Scientist: The target is a nuclease from Thermococci, with this sequence: MKTLVISVDRSREKRTIYALVEIDYNNLGELRKRGGWLKHIAELRKQEKRNYIAKFPKRFDSIKPLLKRVIVTPFFNEIKDEIMNLDKEIRVLIVDDAVLKKLKEYKSRKNVFKESVAKGRWEFRHVVLLTDNIAYISREIHEKNPNPNALKKELRKRGIL

The starting binder is: MTKAEILKLLIKLFNEALERGAKANPGDPLPDDIDAEGYALFKAYQAIEPRYLAERAARGEPQ

The two are predicted to dock like this:
């Protein structure tokens, strides 16, 4: 029963947003096949970035069925609760370096990877990029209207939640 | 207080907590006490909202 890959990332500018992606370990291969288009949004030039974000929902449609869940929240405590609730089912936990610093119980576990390490591994690169993209897009929406319910409503409208 | 009024109050309160956090630490994660406050309020909202929406649906009211 340890089947889950949990990838957590954060995006910060004026505000901070966390994204958590939950995927079955056995779906990572298919994510890699369908996710060849995934890029680090922060590395894109301004016009390319806007175009990439605009196309993300349509491209994400093929990836979404592979995922068990996507969570987007401004609250670290929501991320912590979700990780703790899933703990016994987690085969691999990938967390942003700053998030891991706040998850003391997880720092020494063999199945826990810093995002900075995981993004260099072929098996995890695409779930890391996907989580990065969702966090980035969500943070931009949140900064325009900093209401978590408006954020969730907009992400559902785009098909990301 | 109606569920509608409770939900509006909860939105106001956790948005105020988010604004305090943004003012205290611009661009940084929420301070721990503000995160705990805002998350508790947000969970209360999440617990009440489905019941409110179900009641509206049972009355035939649009969202």
């Amino acid at each position: 029963m340890k089947t889950l890959v949990i990838s957590v990332d954060r995006s910060r500018e004026k505000r901070t947003i966390y994204a958590l992606v939950e995927i079955d370990y056995n779906n990572l291969g298919e994510l890699r096949k369908r996710g060849g288009w995934l890029k680090h949004i922060a590395e894109l030039r301004k016009q390319e970035k806007r175009n990439y974000i605009a196309k993300f929902p349509k491209r994400f449609d093929s990836i979404k069925p592979l995922l068990k869940r996507v969570i987007v929240t401004p609250f670290f405590n929501e991320i912590k609760d979700e990780i703790m609730n899933l703990d016994k089912e987690i085969r691999v936990l990938i967390v942003d370096d700053a998030v891991l610093k706040k998850l003391k119980e997880y720092k020494s576990r063999k199945n826990v990877f810093k995002e900075s390490v995981a993004k260099g591994r072929w098996e995890f690169r695409h779930v890391v990029l996907l989580t990065d993209n969702i966090a980035y897009i969500s943070r931009e929406i949140h900064e325009k209207n900093p209401n978590p319910n408006a954020l969730k409503k907009e992400l559902r409208k785009r098909g990301i939640l | 207080m109606t569920k509608a009024e409770i939900l509006k109050l909860l939105i106001k309160l956790f948005n105020e907590a988010l604004e305090r956090g943004a003012k205290a630490n611009p661009g940084d994660p929420l301070p721990d006490d503000i995160d705990a406050e805002g998350y508790a309020l947000f969970k209360a909202y999440q617990a009440i909202e489905p019941r409110y929406l179900a009641e509206r649906a049972a009355r035939g009211e649009p969202q």

Colleague: All the structures and binding effects we discuss are computed predictions, not measurements.

Scientist: What happens to affinity for the target when Phe42Tyr is introduced into the binder?

Colleague: Predicted affinity rises. In the binder's second helix, either ring rests against the target's Phe75 and Pro148, but tyrosine turns a simple contact with target Lys152 into a hydrogen bond. Binder Tyr45 also gains one to target Asn149. A polar tip seems to suit this partly polar patch. This design becomes the template, the best so far, on which further swaps are made.

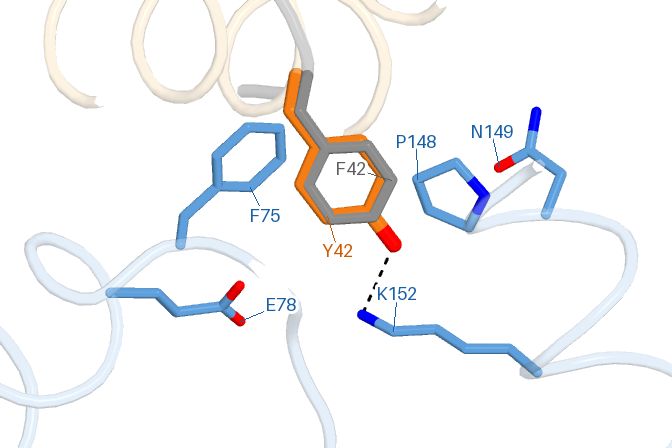
Phe42Tyr near target Phe75, Pro148 and Lys152, with the old side chain gray, the new one orange and target residues blue. Throughout, dashed lines are the polar contacts of just the one model drawn; only those that persist from model to model count as bonds in the text.

Scientist: Would you label the design with Ala22Lys and Asp35Glu a gain, a loss or neutral for binding?

Colleague: A large predicted loss. In the template, Ala22 of the first helix grazes target Arg15, while Asp35 of the second hydrogen-bonds to the backbone of target Phe76 and Asn77. Glutamate may be too long for that arrangement, but this design cannot be placed reliably on the target, and neither swap can be blamed alone.

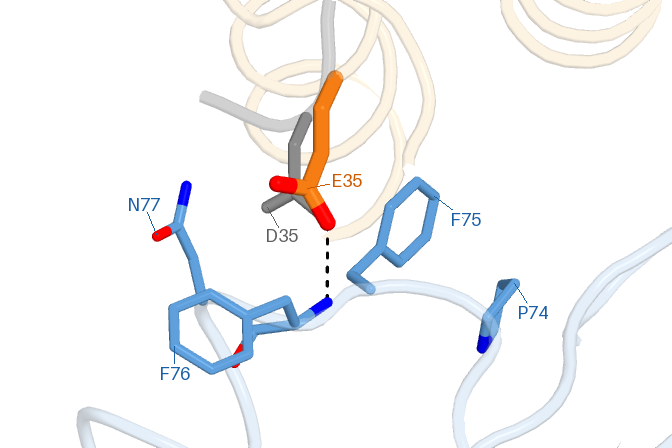
Asp35Glu beside target Phe75, Phe76 and Asn77.

Scientist: Weaker or stronger: the binder with Tyr39Asn?

Colleague: Much weaker, by prediction. Tyr39, in the binder's second helix, lies across the target's Phe75, Asn77, Glu78 and Asp81, hydrogen-bonding to the last. Small, polar asparagine probably cannot cover that surface, though there is no dependable bound structure to confirm it.

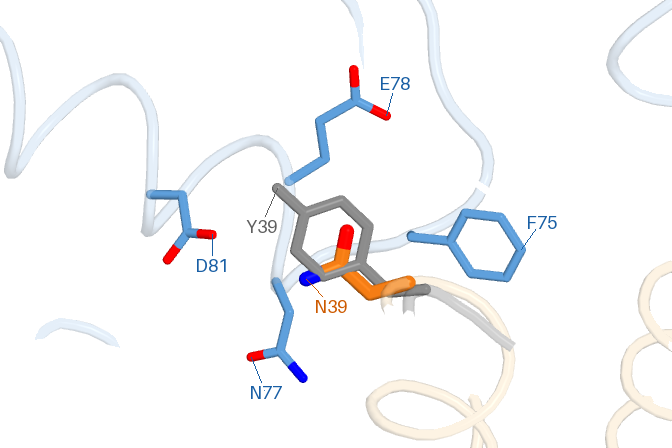
Tyr39Asn laid onto the template's pose, with target Phe75, Asn77, Glu78 and Asp81.

Scientist: What does Asp32Tyr do to affinity?

Colleague: Computed affinity falls. Asp32, early in the binder's second helix, forms a salt bridge with target Lys102, whereas tyrosine only brushes target Asn77. In this template, the ring apparently offers too little to replace the charge pair.

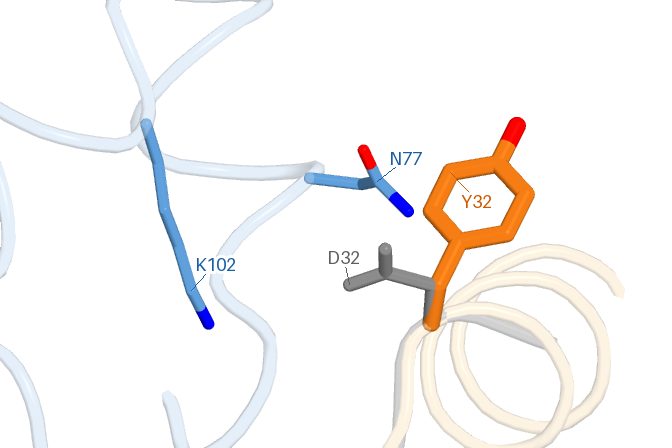
Asp32Tyr with target Asn77 and Lys102.

Scientist: Is Phe14Tyr a gain, a loss or neutral?

Colleague: A large loss in modelled binding. Both rings reach from the first helix to target Pro148. Elsewhere, binder Lys43 loses a salt bridge to target Asp81, while the backbone of binder Gly27 gains hydrogen bonds to target Glu13 and Thr16. These changes don't explain so large a drop, though a hydroxyl may be unwelcome in a nonpolar spot.

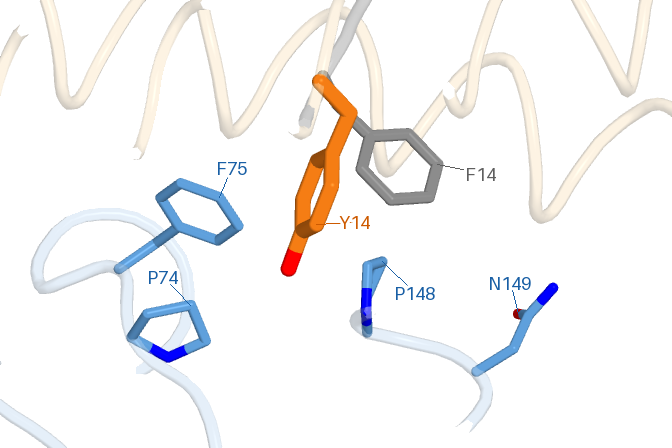
Phe14Tyr near target Phe75, Pro148 and Asn149.

Scientist: Is the binder weaker or stronger with Ile11Asn?

Colleague: It is predicted to be stronger. Isoleucine in the first helix only skims target Asn149, and asparagine lightly meets both that residue and target Asn147. Binder Tyr45 loses its hydrogen bond to Asn149, so the contacts give no clear explanation, but an amide plausibly suits these polar neighbours better. Asn11 joins Tyr42 in the template.

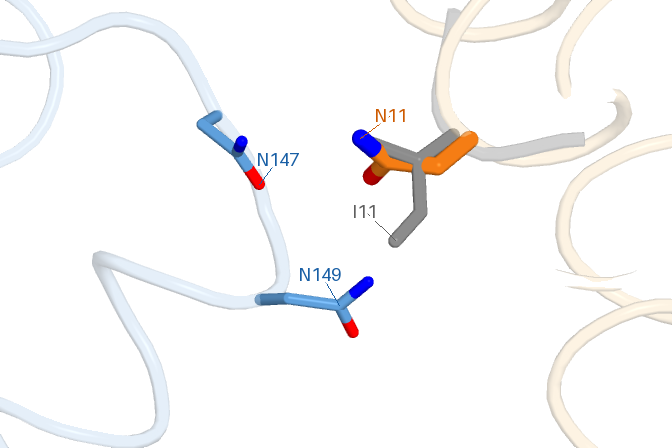
Ile11Asn beside target Asn147 and Asn149.

Scientist: What happens to affinity with Phe14Ile and Asp28Gly together?

Colleague: It rises in the prediction. Isoleucine keeps the contact with target Pro148. In the binder's loop, position 28 trades a salt bridge with target Arg12 for a backbone hydrogen bond to target Thr16. Binder Asn11 and Asn15 gain hydrogen bonds to target Asn147, and Asn11 another to target Asn149, although binder Leu18 and Lys43 lose their respective links to target Pro148 and Asp81. Smaller residues may let the helix and loop settle better, but the credit can't be divided. Both swaps enter the template.

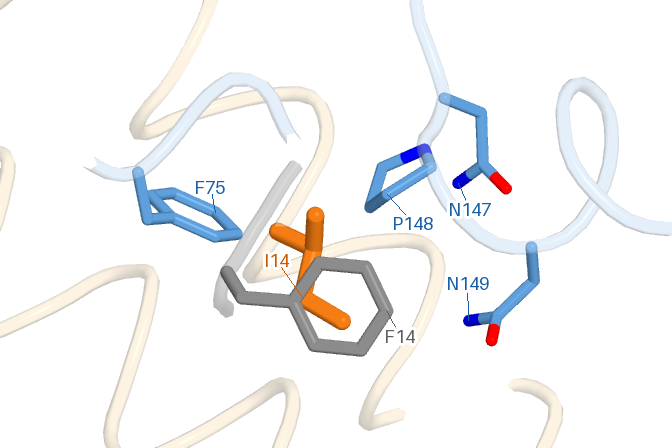
Phe14Ile among target Phe75, Asn147, Pro148 and Asn149.

Scientist: Gain, loss or neutral for Leu18Asp?

Colleague: Neutral for predicted binding, so the template keeps leucine. This first-helix position gives up nonpolar contact with the target's Pro74 and Phe75 for a salt bridge with its Arg15, which also meets binder Ala22 more closely. The two kinds of interaction seem to balance.

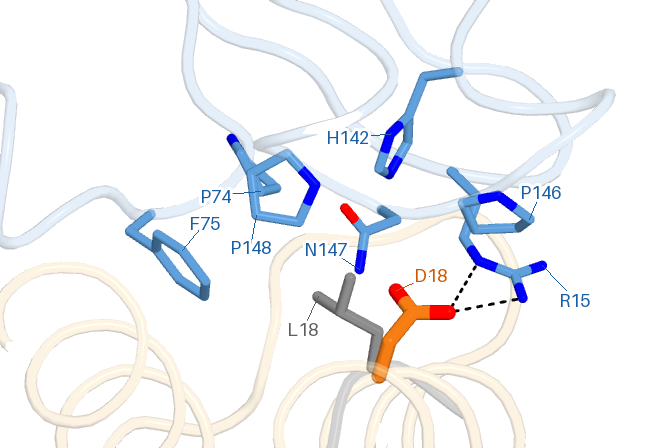
Leu18Asp with target Arg15, Pro74 and Phe75.

Scientist: Weaker or stronger with Tyr39Phe?

Colleague: Neither, as modelled. Phenylalanine covers the same target residues but cannot hydrogen-bond to target Asp81. That suggests the ring's bulk matters more than the hydroxyl.

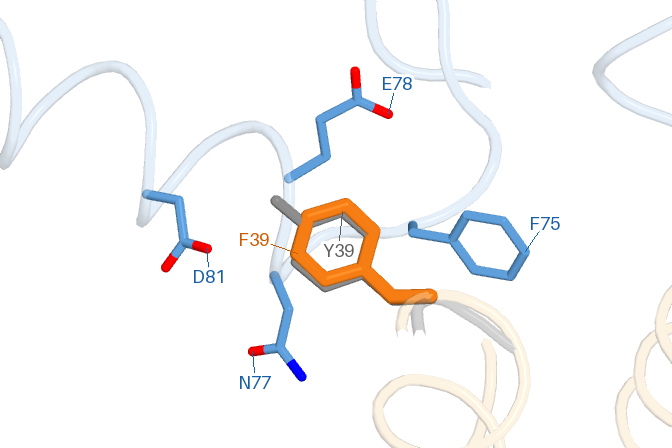
Tyr39Phe against target Phe75, Asn77, Glu78 and Asp81.

Scientist: How does affinity respond to Asp32Met with Tyr42Gln?

Colleague: It is expected to hold steady. In the current template, binder Asp32 hardly reaches target Lys102, so there is little to lose when methionine grazes target Asn77 instead. Binder Gln42 stays against the target's Phe75 and Pro148 and hydrogen-bonds to its Asn149 in place of Lys152. In this pairing, at least, position 42 can do without a ring.

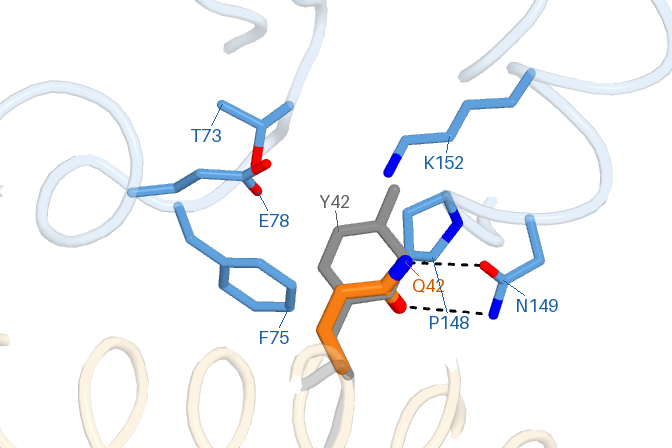
Tyr42Gln near target Phe75, Pro148, Asn149 and Lys152.

Scientist: How would you label the design with Glu19Trp and Asp35Val?

Colleague: A large loss in computed binding. Tryptophan removes the first helix's salt bridge to target Arg15 and scarcely contacts that residue. Valine still touches target Asn77 but makes none of aspartate's hydrogen bonds. Binder Gly27 also loses its bonds to target Lys14 and Thr16. Two polar anchors go at once, and either could contribute.

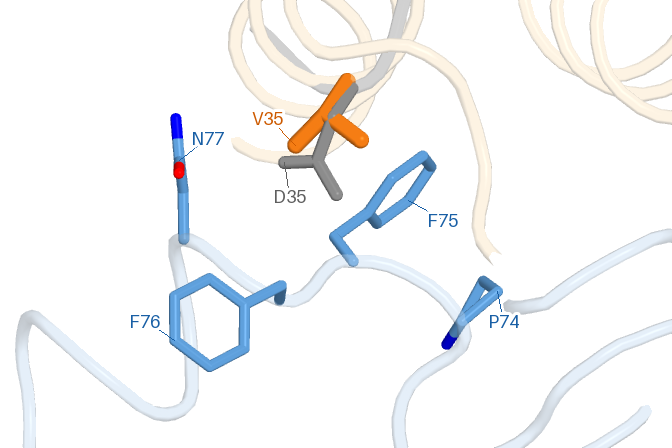
Asp35Val beside target Phe75, Phe76 and Asn77.

Scientist: Is binding weaker or stronger with Asp35Ile and Tyr42Val?

Colleague: Far weaker in the prediction, with no trustworthy placement on the target. Isoleucine's side chain cannot accept hydrogen bonds from the backbone of target Phe76 and Asn77, and valine lacks tyrosine's reach and polar tip near target Pro148 and Lys152. Either or both could be responsible.

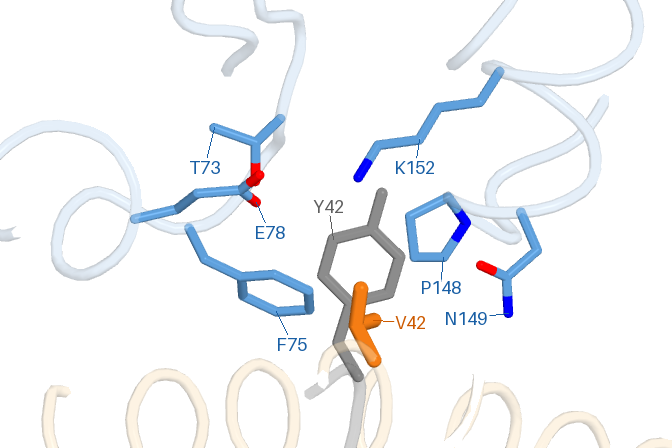
Tyr42Val with target Phe75, Pro148, Asn149 and Lys152.

Scientist: What happens to affinity with Tyr39Gln?

Colleague: Predicted affinity falls. Glutamine keeps a hydrogen bond to target Asp81, though it no longer nestles against it, and binder Lys43 regains its salt bridge there. Since those polar links aren't enough, I infer that position 39 needs more nonpolar surface against target Phe75.

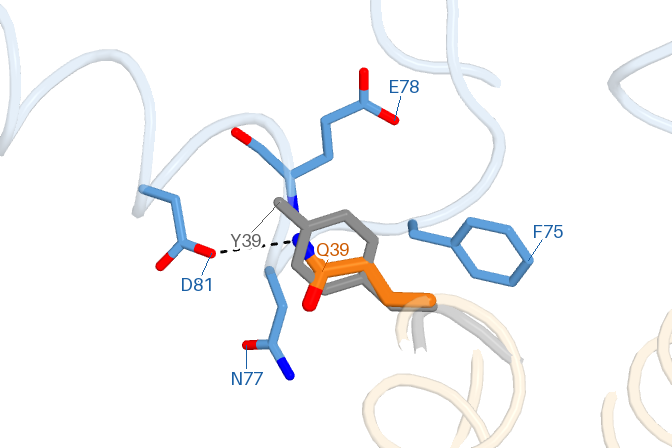
Tyr39Gln near target Phe75, Asn77, Glu78 and Asp81.

Scientist: Is Ala22Lys with Asp33Glu a gain, a loss or neutral?

Colleague: Neutral, as computed. Lysine lies against target Arg15, adding contact but bringing two positive charges together. Position 33, in the binder's second helix, has no consistent target contact with either acid. Binder Tyr42 loses its hydrogen bond to target Lys152 without evident cost. This casts suspicion on Asp35Glu in the earlier pairing with Ala22Lys, although the template has since changed.

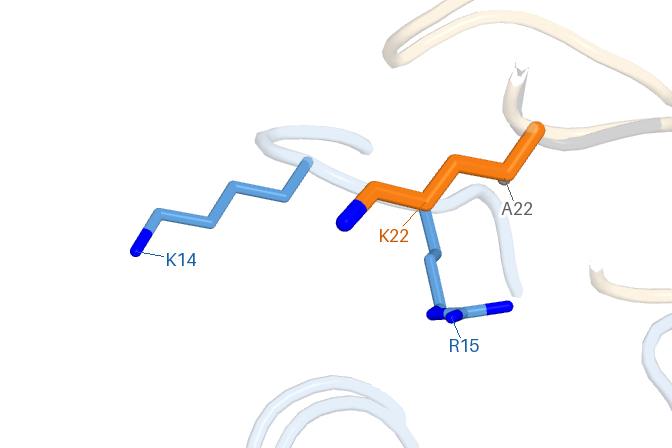
Ala22Lys beside target Lys14 and Arg15.

Scientist: Weaker or stronger: the binder with Asn15Asp?

Colleague: Neither, by prediction. Amide and acid both hydrogen-bond from the first helix to target Asn147, which may be why they are interchangeable. Added contacts, including binder Leu18 against target Pro146, bring no clear benefit.

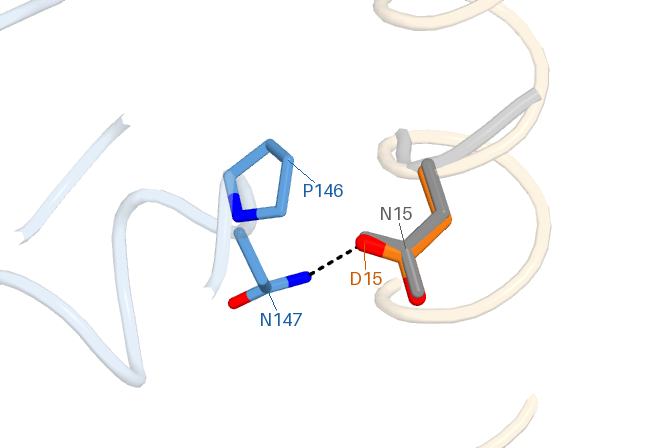
Asn15Asp with target Pro146 and Asn147.

Scientist: What do Gly27Tyr and Tyr39Thr together do to affinity?

Colleague: Modelled affinity falls. In the binder's loop, Tyr27 leans on the target's Glu13 and Lys14 and keeps the backbone bond to its Arg12, but loses those to Lys14 and Thr16. Binder Thr39 retains only target Asn77 from tyrosine's broad footprint. A disturbed loop and an uncovered patch are both plausible causes.

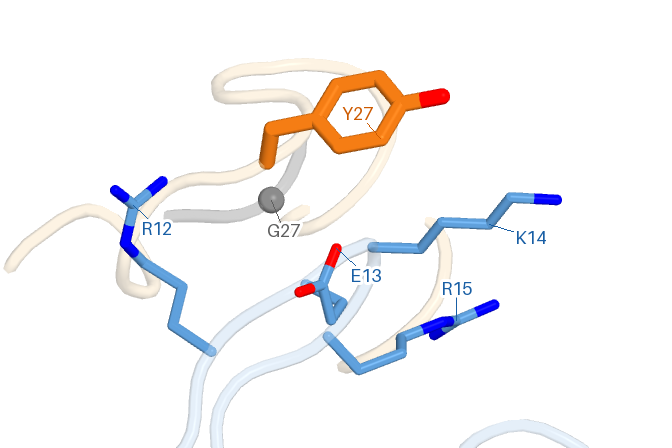
Gly27Tyr along target Arg12, Glu13, Lys14 and Arg15.

Scientist: Which label fits Ala22Met: gain, loss or neutral?

Colleague: Neutral for expected binding. Methionine makes fuller contact with target Arg15 than alanine does, while binder Gly27 loses its hydrogen bond to target Thr16. Extra length at position 22 again seems to bring no net benefit.

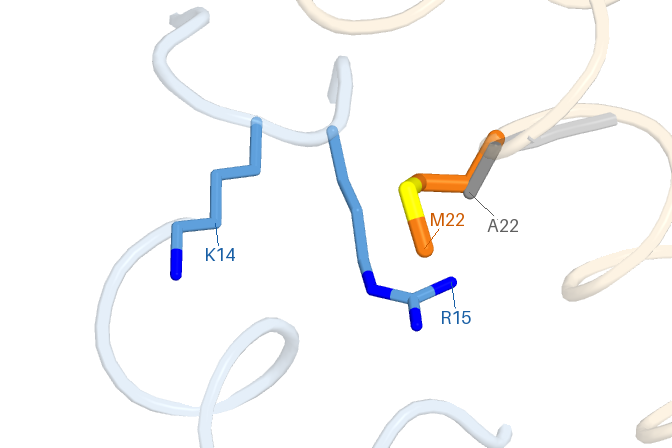
Ala22Met near target Lys14 and Arg15.

Scientist: Weaker or stronger with Pro29Asp and Asp35Ser?

Colleague: Weaker, as predicted. Where proline made only glancing contacts from the binder's loop, Asp29 forms salt bridges with the target's Arg10 and Lys102 and hydrogen bonds with its Thr16 and Tyr18. Binder Ser35 still bonds to target Asn77, but loses aspartate's snug fit and its grip on the target backbone. That loss probably outweighs the new bonds, though neither swap is seen alone.

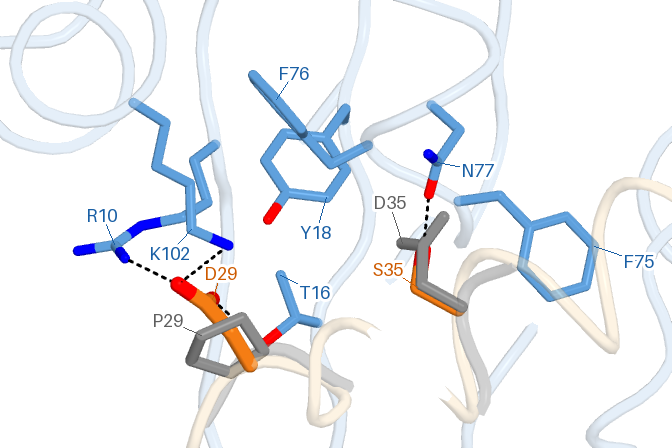
Asp35Ser and Pro29Asp with target Arg10, Thr16, Tyr18, Phe76, Asn77 and Lys102.

Scientist: What happens to affinity when Tyr39Leu is introduced?

Colleague: Computed affinity holds steady. Leucine keeps contact with the target's Phe75, Asn77 and Glu78 and lets go of its Asp81, which pairs with binder Lys43 instead. A sizeable hydrophobic side chain appears sufficient, even without a ring.

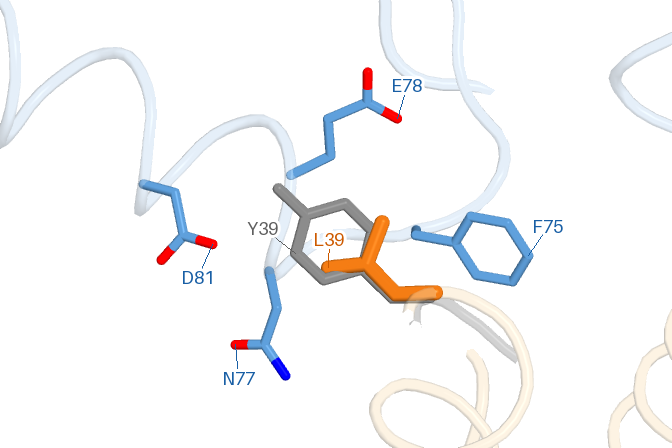
Tyr39Leu with target Phe75, Asn77, Glu78 and Asp81.

Scientist: Which design ranks best overall?

Colleague: The template carrying Ile11Asn, Phe14Ile, Asp28Gly and Phe42Tyr. Its predicted binding is far better than the starting binder's, and its interface is modelled with confidence. Its sequence is: MTKAEILKLLNKLINEALERGAKANPGGPLPDDIDAEGYALYKAYQAIEPRYLAERAARGEPQ

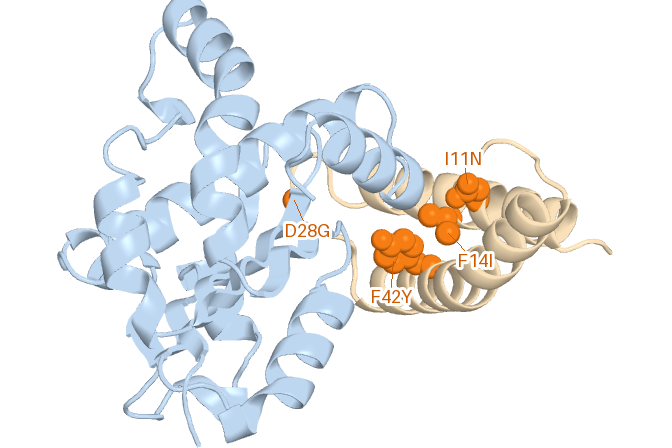
The whole final complex, with the target pale blue, the binder pale orange and side chains that differ from the start as orange spheres.

Scientist: So what does this target want from a binder?

Colleague: The predictions favor nonpolar cover over the target's Phe75 and Pro148, surrounded by well-placed hydrogen bonds. In the binder's second helix, they favor aspartate at 35, facing the backbone of target Phe76 and Asn77. Every design replacing it ranks lower, though each also carries a second swap. Position 39 suits tyrosine, phenylalanine or leucine, and 42 suits a long side chain with a polar tip, such as tyrosine.

In the first helix, they favor asparagine at 11 and asparagine or aspartate at 15, near target Asn147, with a nonpolar residue at 14 against target Pro148. The best design also pairs its Glu19 with target Arg15 and uses the backbone of Gly27 and Gly28 to hold the target's Arg12, Lys14 and Thr16, though none of those binder positions is varied alone. Binder positions 18, 22 and 33 look more forgiving.

The predictions argue against tyrosine at 14 or 32, against smaller polar residues at 39, and against giving up Asp35, even for new salt bridges elsewhere.